A minibinder against a DUF5615 family PIN-like protein

A helix-borne tryptophan was the landmark of the binding site on this target, a DUF5615 family PIN-like protein from Synechococcales. The site also took in nonpolar strand residues and acidic loops. All structures and binding effects described here were computed, not measured.

Target sequence: MHVGLAGAKDAAVFAHALARDQIVVTVNVGDFIRLAATIEVHPGVIALREAGLSAEQQWLRVQSACQLIQQRKDTDLINRVLEIQSEAVDVWHEIPAS

Starting minibinder, 94 residues: SSFLKKYSKKVQKKIKKIKKRWKKRAEAGEDEVIIIYGGDEEEAKKLEKGVKEMAKEAGVKVKVTKKKGENVEYMEMLVISAFGEVLKRRAAAQ

In silico complex, binder last:
Amino acid sequence: MHVGLAGAKDAAVFAHALARDQIVVTVNVGDFIRLAATIEVHPGVIALREAGLSAEQQWLRVQSACQLIQQRKDTDLINRVLEIQSEAVDVWHEIPAS
Amino acid sequence: SSFLKKYSKKVQKKIKKIKKRWKKRAEAGEDEVIIIYGGDEEEAKKLEKGVKEMAKEAGVKVKVTKKKGENVEYMEMLVISAFGEVLKRRAAAQ
């Protein structure tokens, strides 16, 4: 049995993104944090913690994440999960840890 | 950079390859976005519009593919390597 639990489709999405060097933007925060922890190198994850956002609100959060990334001197998200908890609260995870 | 020195040589090599491929895509002015949605396709179309507007402002050609996800209650967006360059160009335009 090689299929994971509730996250099997998320694993396929992540594998697709890895093969193409794509950053994943997701509202499925817990599952993608878990997936990122199992991988030696990934291009990055932007995770939106807030539930119930409209597409327009999700887009605003993505733009906020983009601004936060631009403010850093080291601007890539490799092995990072940027969690957007609200308009004003963000958390940066190094996952997996070096 | 000092960021890379924290990782094994194997991992450093993988990271350098990713950055090289990102640089190539950014230089070509091309990007790819895949939107996986579970609910209303009209919401996915709004995200597509926002992505295309941001790419246009940055002078980046983007291919957007929308896919309906089975048992997905939310939207997930895959954004490719040129994203950082798009953001840099967008900030400079403002």

Each trial modified the best design so far, called the reference, and was compared with it. Substitutions, all in the binder, were carried forward only where stated.

(1) Lys6→Tyr + Arg21→Asp replaced the salt-bridge partners of target Glu94 and Asp21, respectively. Predicted binding was essentially unchanged. Tyr6 only grazed target Ser98, and the new aspartate faced a like charge in target Asp21. Neither bridge seemed essential, although new contacts from binder Tyr7 and Trp22 may have compensated.

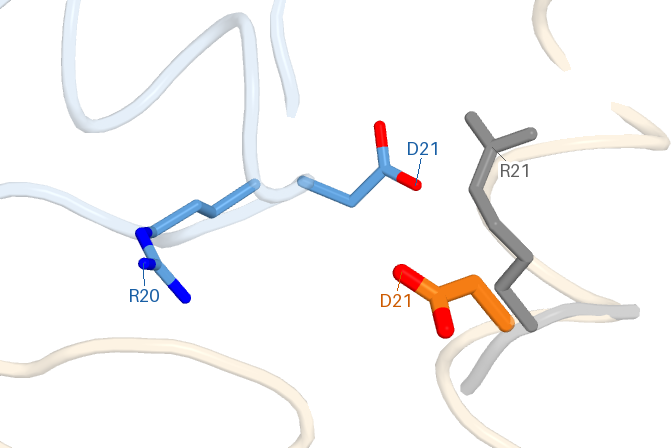
Arg21→Asp near target Arg20 and Asp21, with the old side chain gray, the new one orange and target residues blue. Dashes in these pictures mark polar contacts in a single prediction; some don't hold up in repeat predictions, and the text doesn't count them.

(2) Lys46→Glu + Glu76→Arg reversed two charges, one resting against target Glu56 and the other near target Asp10. The predicted effect was negative. Arg76 formed a salt bridge with target Asp10, but Glu46 kept little contact, and binder Glu43 lost its hydrogen bond to the backbone of target Ala55. These losses may have outweighed the bridge.

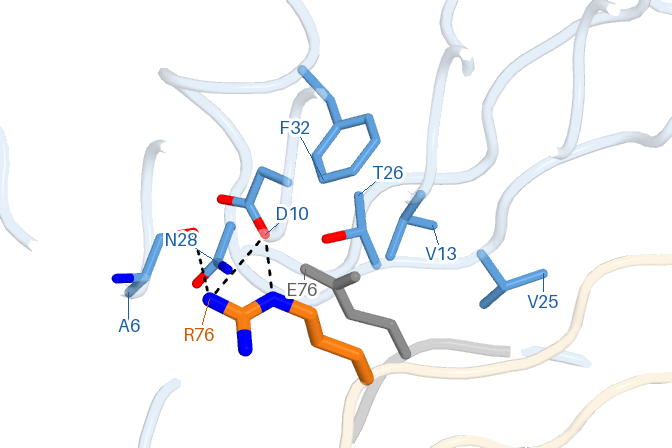
Glu76→Arg with target Asp10, Val13 and Asn28.

(3) Asn71→Ser + Leu78→Gln altered residues that lightly brushed the target, the first at Lys9 and the second at Ile23 and Val24. The variant was predicted to bind much more weakly. The binder shifted, Ser71 stayed marginal, Gln78 found no stable partner, and binder Phe83 left target Cys66. Leu78 may have supported the binder's own fold.

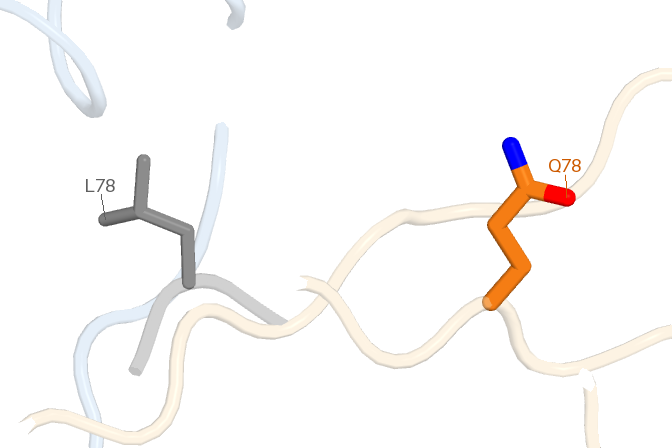
Leu78→Gln, with the old binder overlaid on the new pose and no target residue near enough to draw.

(4) Lys6→Asn + Glu73→Phe replaced the partner of target Glu94 and a third-strand glutamate with no lasting target contact. This design was predicted to bind much more tightly and became the reference. In a shifted pose, Phe73 hydrogen-bonded backbone to backbone with target Val25 and lay against target Val25 and Val62, while binder Val72 and Tyr74 reached target Val13. Asn6 made little contact. Removing a charge beside the valines plausibly let the strands pair, though neither substitution was tested alone.

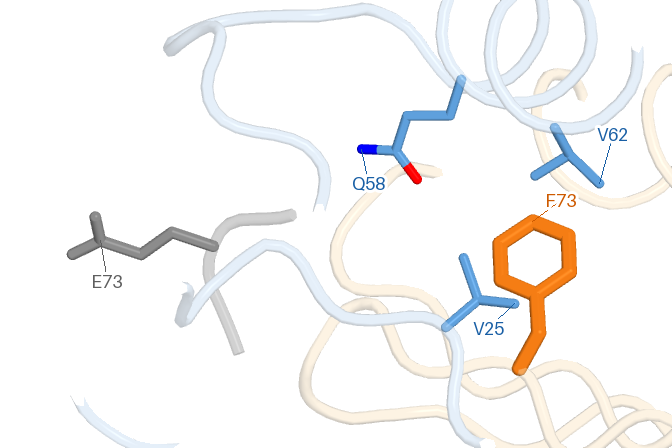
Glu73→Phe with target Val25, Gln58 and Val62, the old binder overlaid on the new pose.

(5) Arg21→Ser + Tyr74→Arg + Glu76→Ala replaced the partner of target Asp21, a ring nestled among target Val13, His16, Ala17, Gln22 and Val24, and a hydrogen-bond partner of target Gln22. The result was inferior by the score. Ser21 hydrogen-bonded to target Asp21, but Ala76 made little contact. Arg74 lost both valines and approached target Arg20, suggesting that this largely nonpolar pocket disfavored a positive charge.

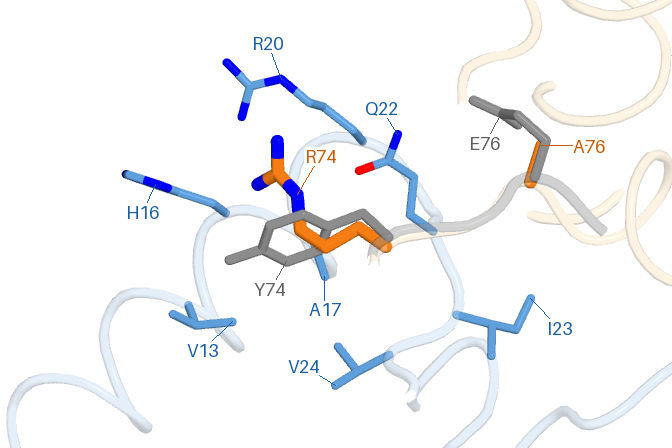
Tyr74→Arg + Glu76→Ala with target Val13, His16, Arg20 and Gln22.

(6) Ile15→Tyr + Glu76→Gln + Leu87→Thr changed residues touching, in turn, target Val41 and Ile78, target Gln22, and target Gln63 and Gln67. Weaker binding was predicted. Tyr15 traded target Val41 for a hydrogen bond to target Asp76, Gln76 lost the bond to target Gln22, and Thr87 kept its neighbors. Binder Phe73 and Met75 both left target Val62, so looser strand packing may have contributed.

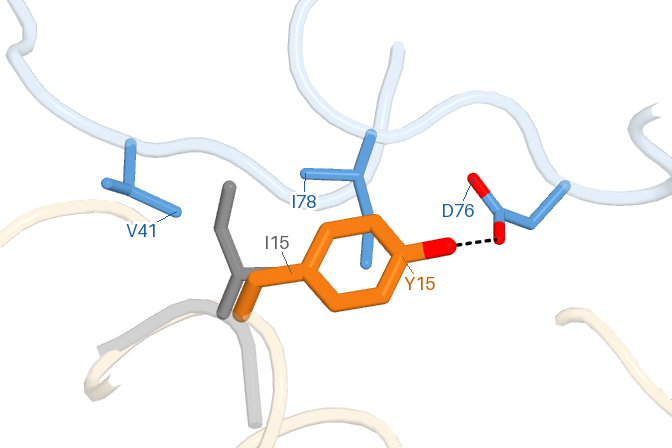
Ile15→Tyr with target Val41, Asp76 and Ile78.

(7) Gly50→Leu + Tyr74→Val + Met77→Lys replaced a glycine skimming target Trp59, the pocket tyrosine, and a methionine against target Ile23 and Asp76. Their predicted effect was negative. Leu50 reached target Glu56 and Trp59, and Lys77 added a hydrogen bond to target Thr75. Val74, however, retained only target Gln22 and was probably too small for the pocket.

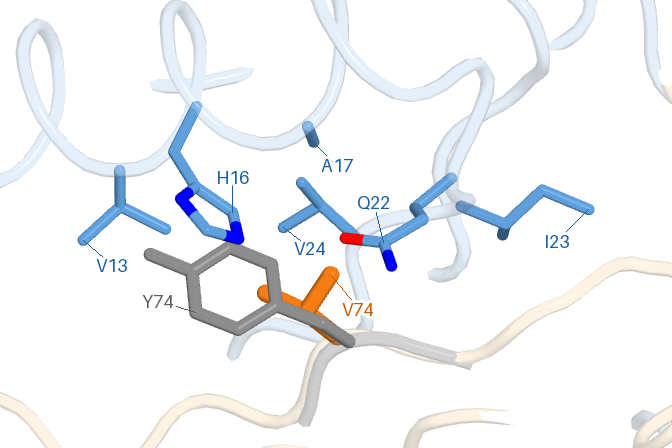
Tyr74→Val with target Val13, His16, Gln22 and Val24.

(8) Asn71→Tyr + Val72→Pro + Ile80→Met altered residues resting, respectively, on target Gln58, on target Val13, and on target Ile23 and Cys66. By the score, the variant was far inferior. All three positions lost those contacts and made only glancing ones at best. Proline, which lacks a backbone amide hydrogen, may have distorted the pairing strand.

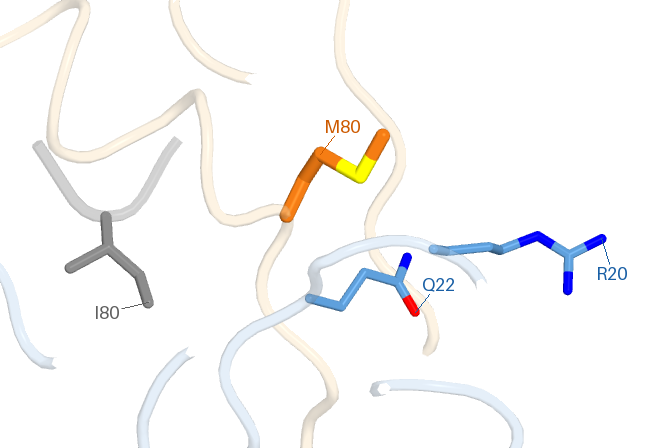
Ile80→Met with target Arg20 and Gln22, the old binder overlaid on the new pose.

(9) Phe73→Lys + Glu76→Pro replaced the residues bonded to target Val25 and Gln22. The predicted effect was strongly negative. The binder moved, Lys73 had no lasting contact, Pro76 scarcely met the target, and binder Tyr74 left target Val13 and His16. A charge at position 73, a backbone constrained by proline, or both could have undone the pairing.

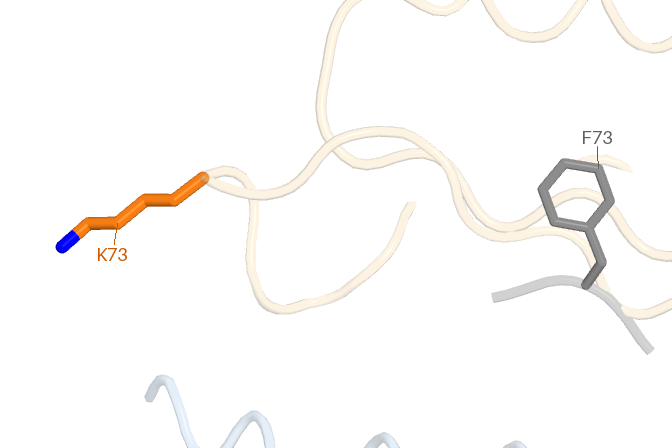
Phe73→Lys, with the old binder overlaid on the new pose and no target residue within drawing range.

(10) Tyr74→Phe + Met75→Phe + Glu76→Asp changed the pocket tyrosine, a methionine paired with the backbone of target Ile23, and the partner of target Gln22. The design was superior by the score and became the reference. Phe74 filled the same pocket without tyrosine's hydrogen bond to the backbone of target Val13. Phe75 kept the pairing and the contacts with target Val25 and Val62, and binder Asp76 still bonded to target Gln22. A better nonpolar fit was plausible, but no single substitution could be credited.

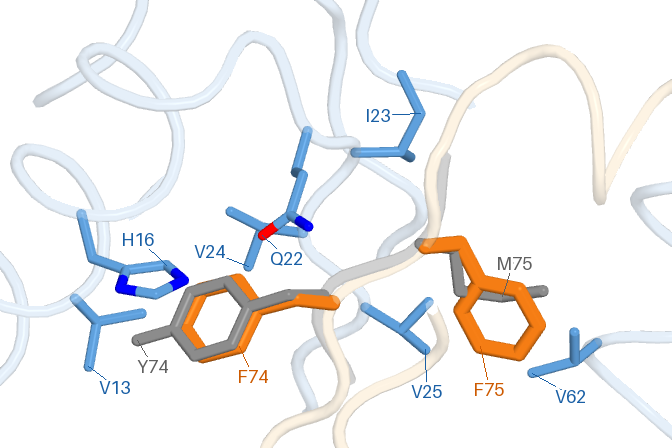
Tyr74→Phe + Met75→Phe with target Val13, His16, Ile23, Val25 and Val62.

(11) Ile18→Leu + Met77→Pro altered one residue against target Asp21 and another against target Ile23 and Asp76. The predicted effect was about neutral. Leu18 added target Ile78, while Pro77 kept only target Ile23. Position 77 began a helix, where proline is often tolerated.

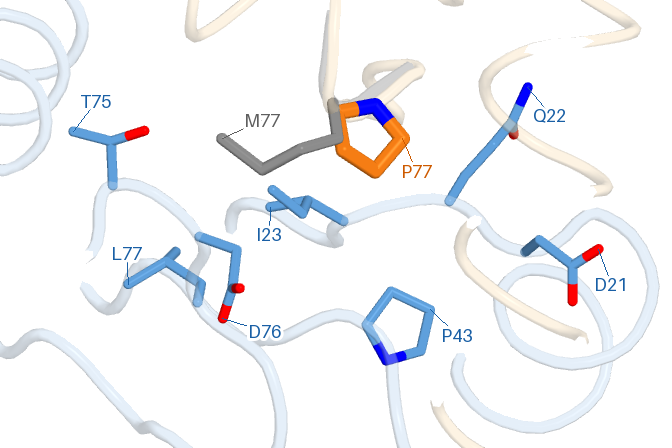
Met77→Pro with target Ile23, Thr75 and Asp76.

(12) Phe74→Trp + Met77→Ile enlarged the pocket ring and replaced the methionine beside target Ile23 and Asp76. Much weaker binding was predicted. Trp74 touched the same pocket residues and Ile77 kept target Ile23, but binder Phe73 lost target Gln58 and binder Asp76 lost its bond to target Gln22. Since position 77 had accepted proline, crowding by tryptophan seemed the likelier cause.

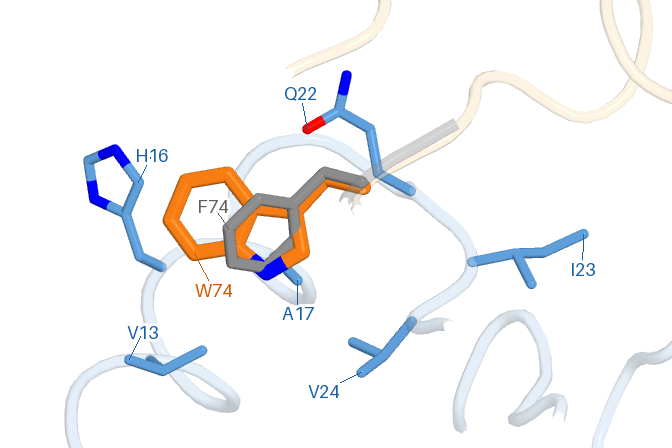
Phe74→Trp with target Val13, His16, Ala17 and Val24.

(13) Phe3→Trp + Asn6→Tyr changed a ring lying on target Asp74 and Arg80 and a residue grazing target Ser98. The variant scored about level with the reference. Trp3 hydrogen-bonded to target Asp74 and touched target Ile78 instead of Arg80, perhaps an even exchange. Tyr6 remained peripheral.

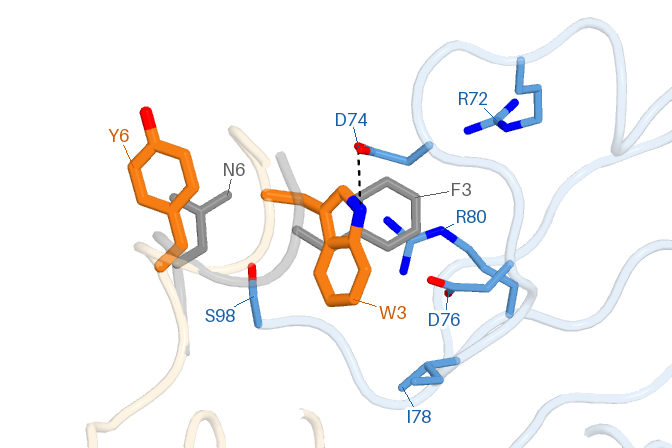
Phe3→Trp + Asn6→Tyr with target Asp74, Ile78, Arg80 and Ser98.

(14) Phe3→Gln + Val11→Phe + Gly50→Thr replaced that same ring, a valine against target Glu40 and Val41, and the glycine near target Trp59. The design was predicted to bind more weakly. Gln3 made no stable contact, Phe11 kept the valine's partners, and Thr50 reached target Trp59. Losing the ring at position 3 may have mattered, as may adding bulk at 11 or 50.

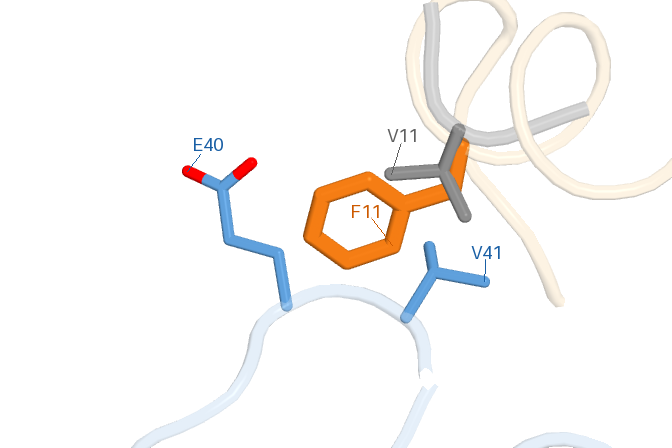
Val11→Phe with target Glu40 and Val41.

(15) Phe73→Gln + Asp76→Gln replaced the ring against target Val25 and Gln58 and the partner of target Gln22. Predicted binding hardly moved. Gln73 preserved the backbone pairing and hydrogen-bonded to target Gln58, while Gln76 lost the bond to target Gln22. Alongside the glutamate and lysine variants, this suggested that position 73 needed to be uncharged but not necessarily aromatic.

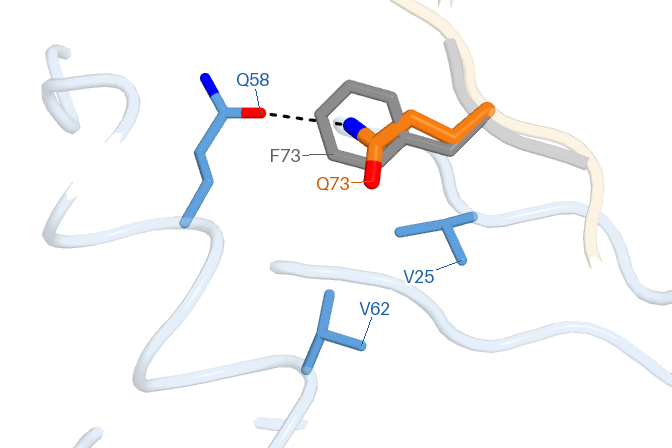
Phe73→Gln with target Val25, Gln58 and Val62.

(16) Ile34→Asn + Glu43→Phe altered a residue skimming target His16 and Gln22 and another resting on target Ala55. No clear effect was predicted. Asn34 bonded to target Gln22 as binder Glu32 let go, and Phe43 covered target Ser54, Ala55 and Gln58 as binder Phe73 left the last of these. Gains and losses apparently balanced.

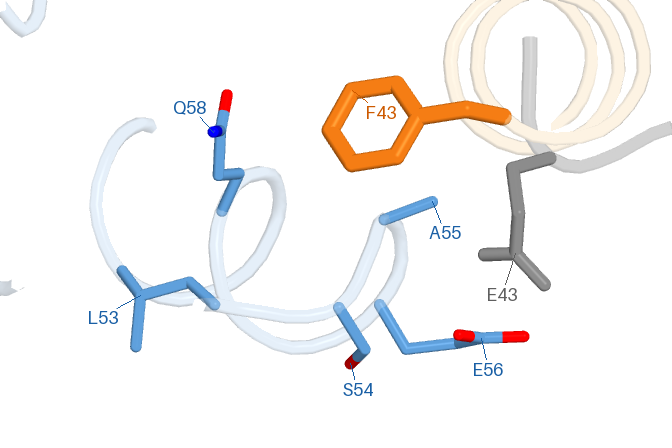
Glu43→Phe with target Ser54, Ala55 and Gln58.

(17) Tyr7→Arg + Leu87→Met replaced a hydrogen-bond partner of target Glu94 and a leucine against target Gln63 and Gln67. The variant was comparable by the score. Arg7 only brushed target Glu40, while Met87 kept the leucine's contacts. A new hydrogen bond from binder Arg90 to target Gln63 may have offset the losses.

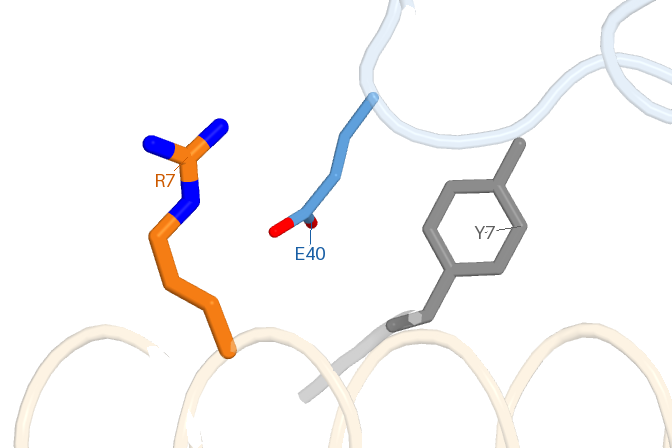
Tyr7→Arg with target Glu40, the old binder overlaid on the new pose.

The best design was that of trial 10, carrying Lys6→Asn + Glu73→Phe + Tyr74→Phe + Met75→Phe + Glu76→Asp. It was predicted to bind much more tightly than the starting design, with a confidently modelled interface.

Final sequence: SSFLKNYSKKVQKKIKKIKKRWKKRAEAGEDEVIIIYGGDEEEAKKLEKGVKEMAKEAGVKVKVTKKKGENVFFFDMLVISAFGEVLKRRAAAQ

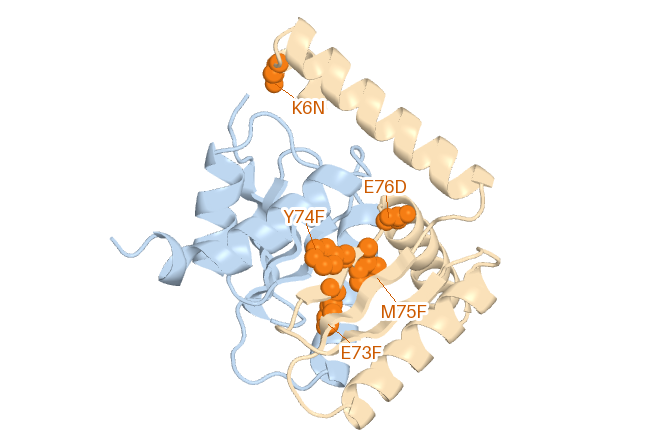
The final complex, with the target pale blue, the binder pale orange and side chains differing from the start as orange spheres.

Overall, the predictions favored a binder strand whose positions 73 and 75 paired with the backbone of target Val25 and Ile23. Position 73 suited an uncharged residue, phenylalanine or glutamine, and position 75 a nonpolar one, phenylalanine or methionine. Between them, phenylalanine or tyrosine fitted the pocket around target Val13 and Val24. Around this core, nonpolar binder Leu47, Val51, Met54 and Phe83 covered target Trp59, binder Trp22 lay against target Pro43 and Ile78, and binder Lys14, Lys19 and Arg25 met the acidic loops, although none of these was varied. Binder position 6 appeared permissive.

Because substitutions came in groups, the features to avoid remained inferences. The predictions disfavored a charge at binder position 73, a small, charged or oversized residue at 74, proline at 72 or 76, and a polar replacement for Leu78.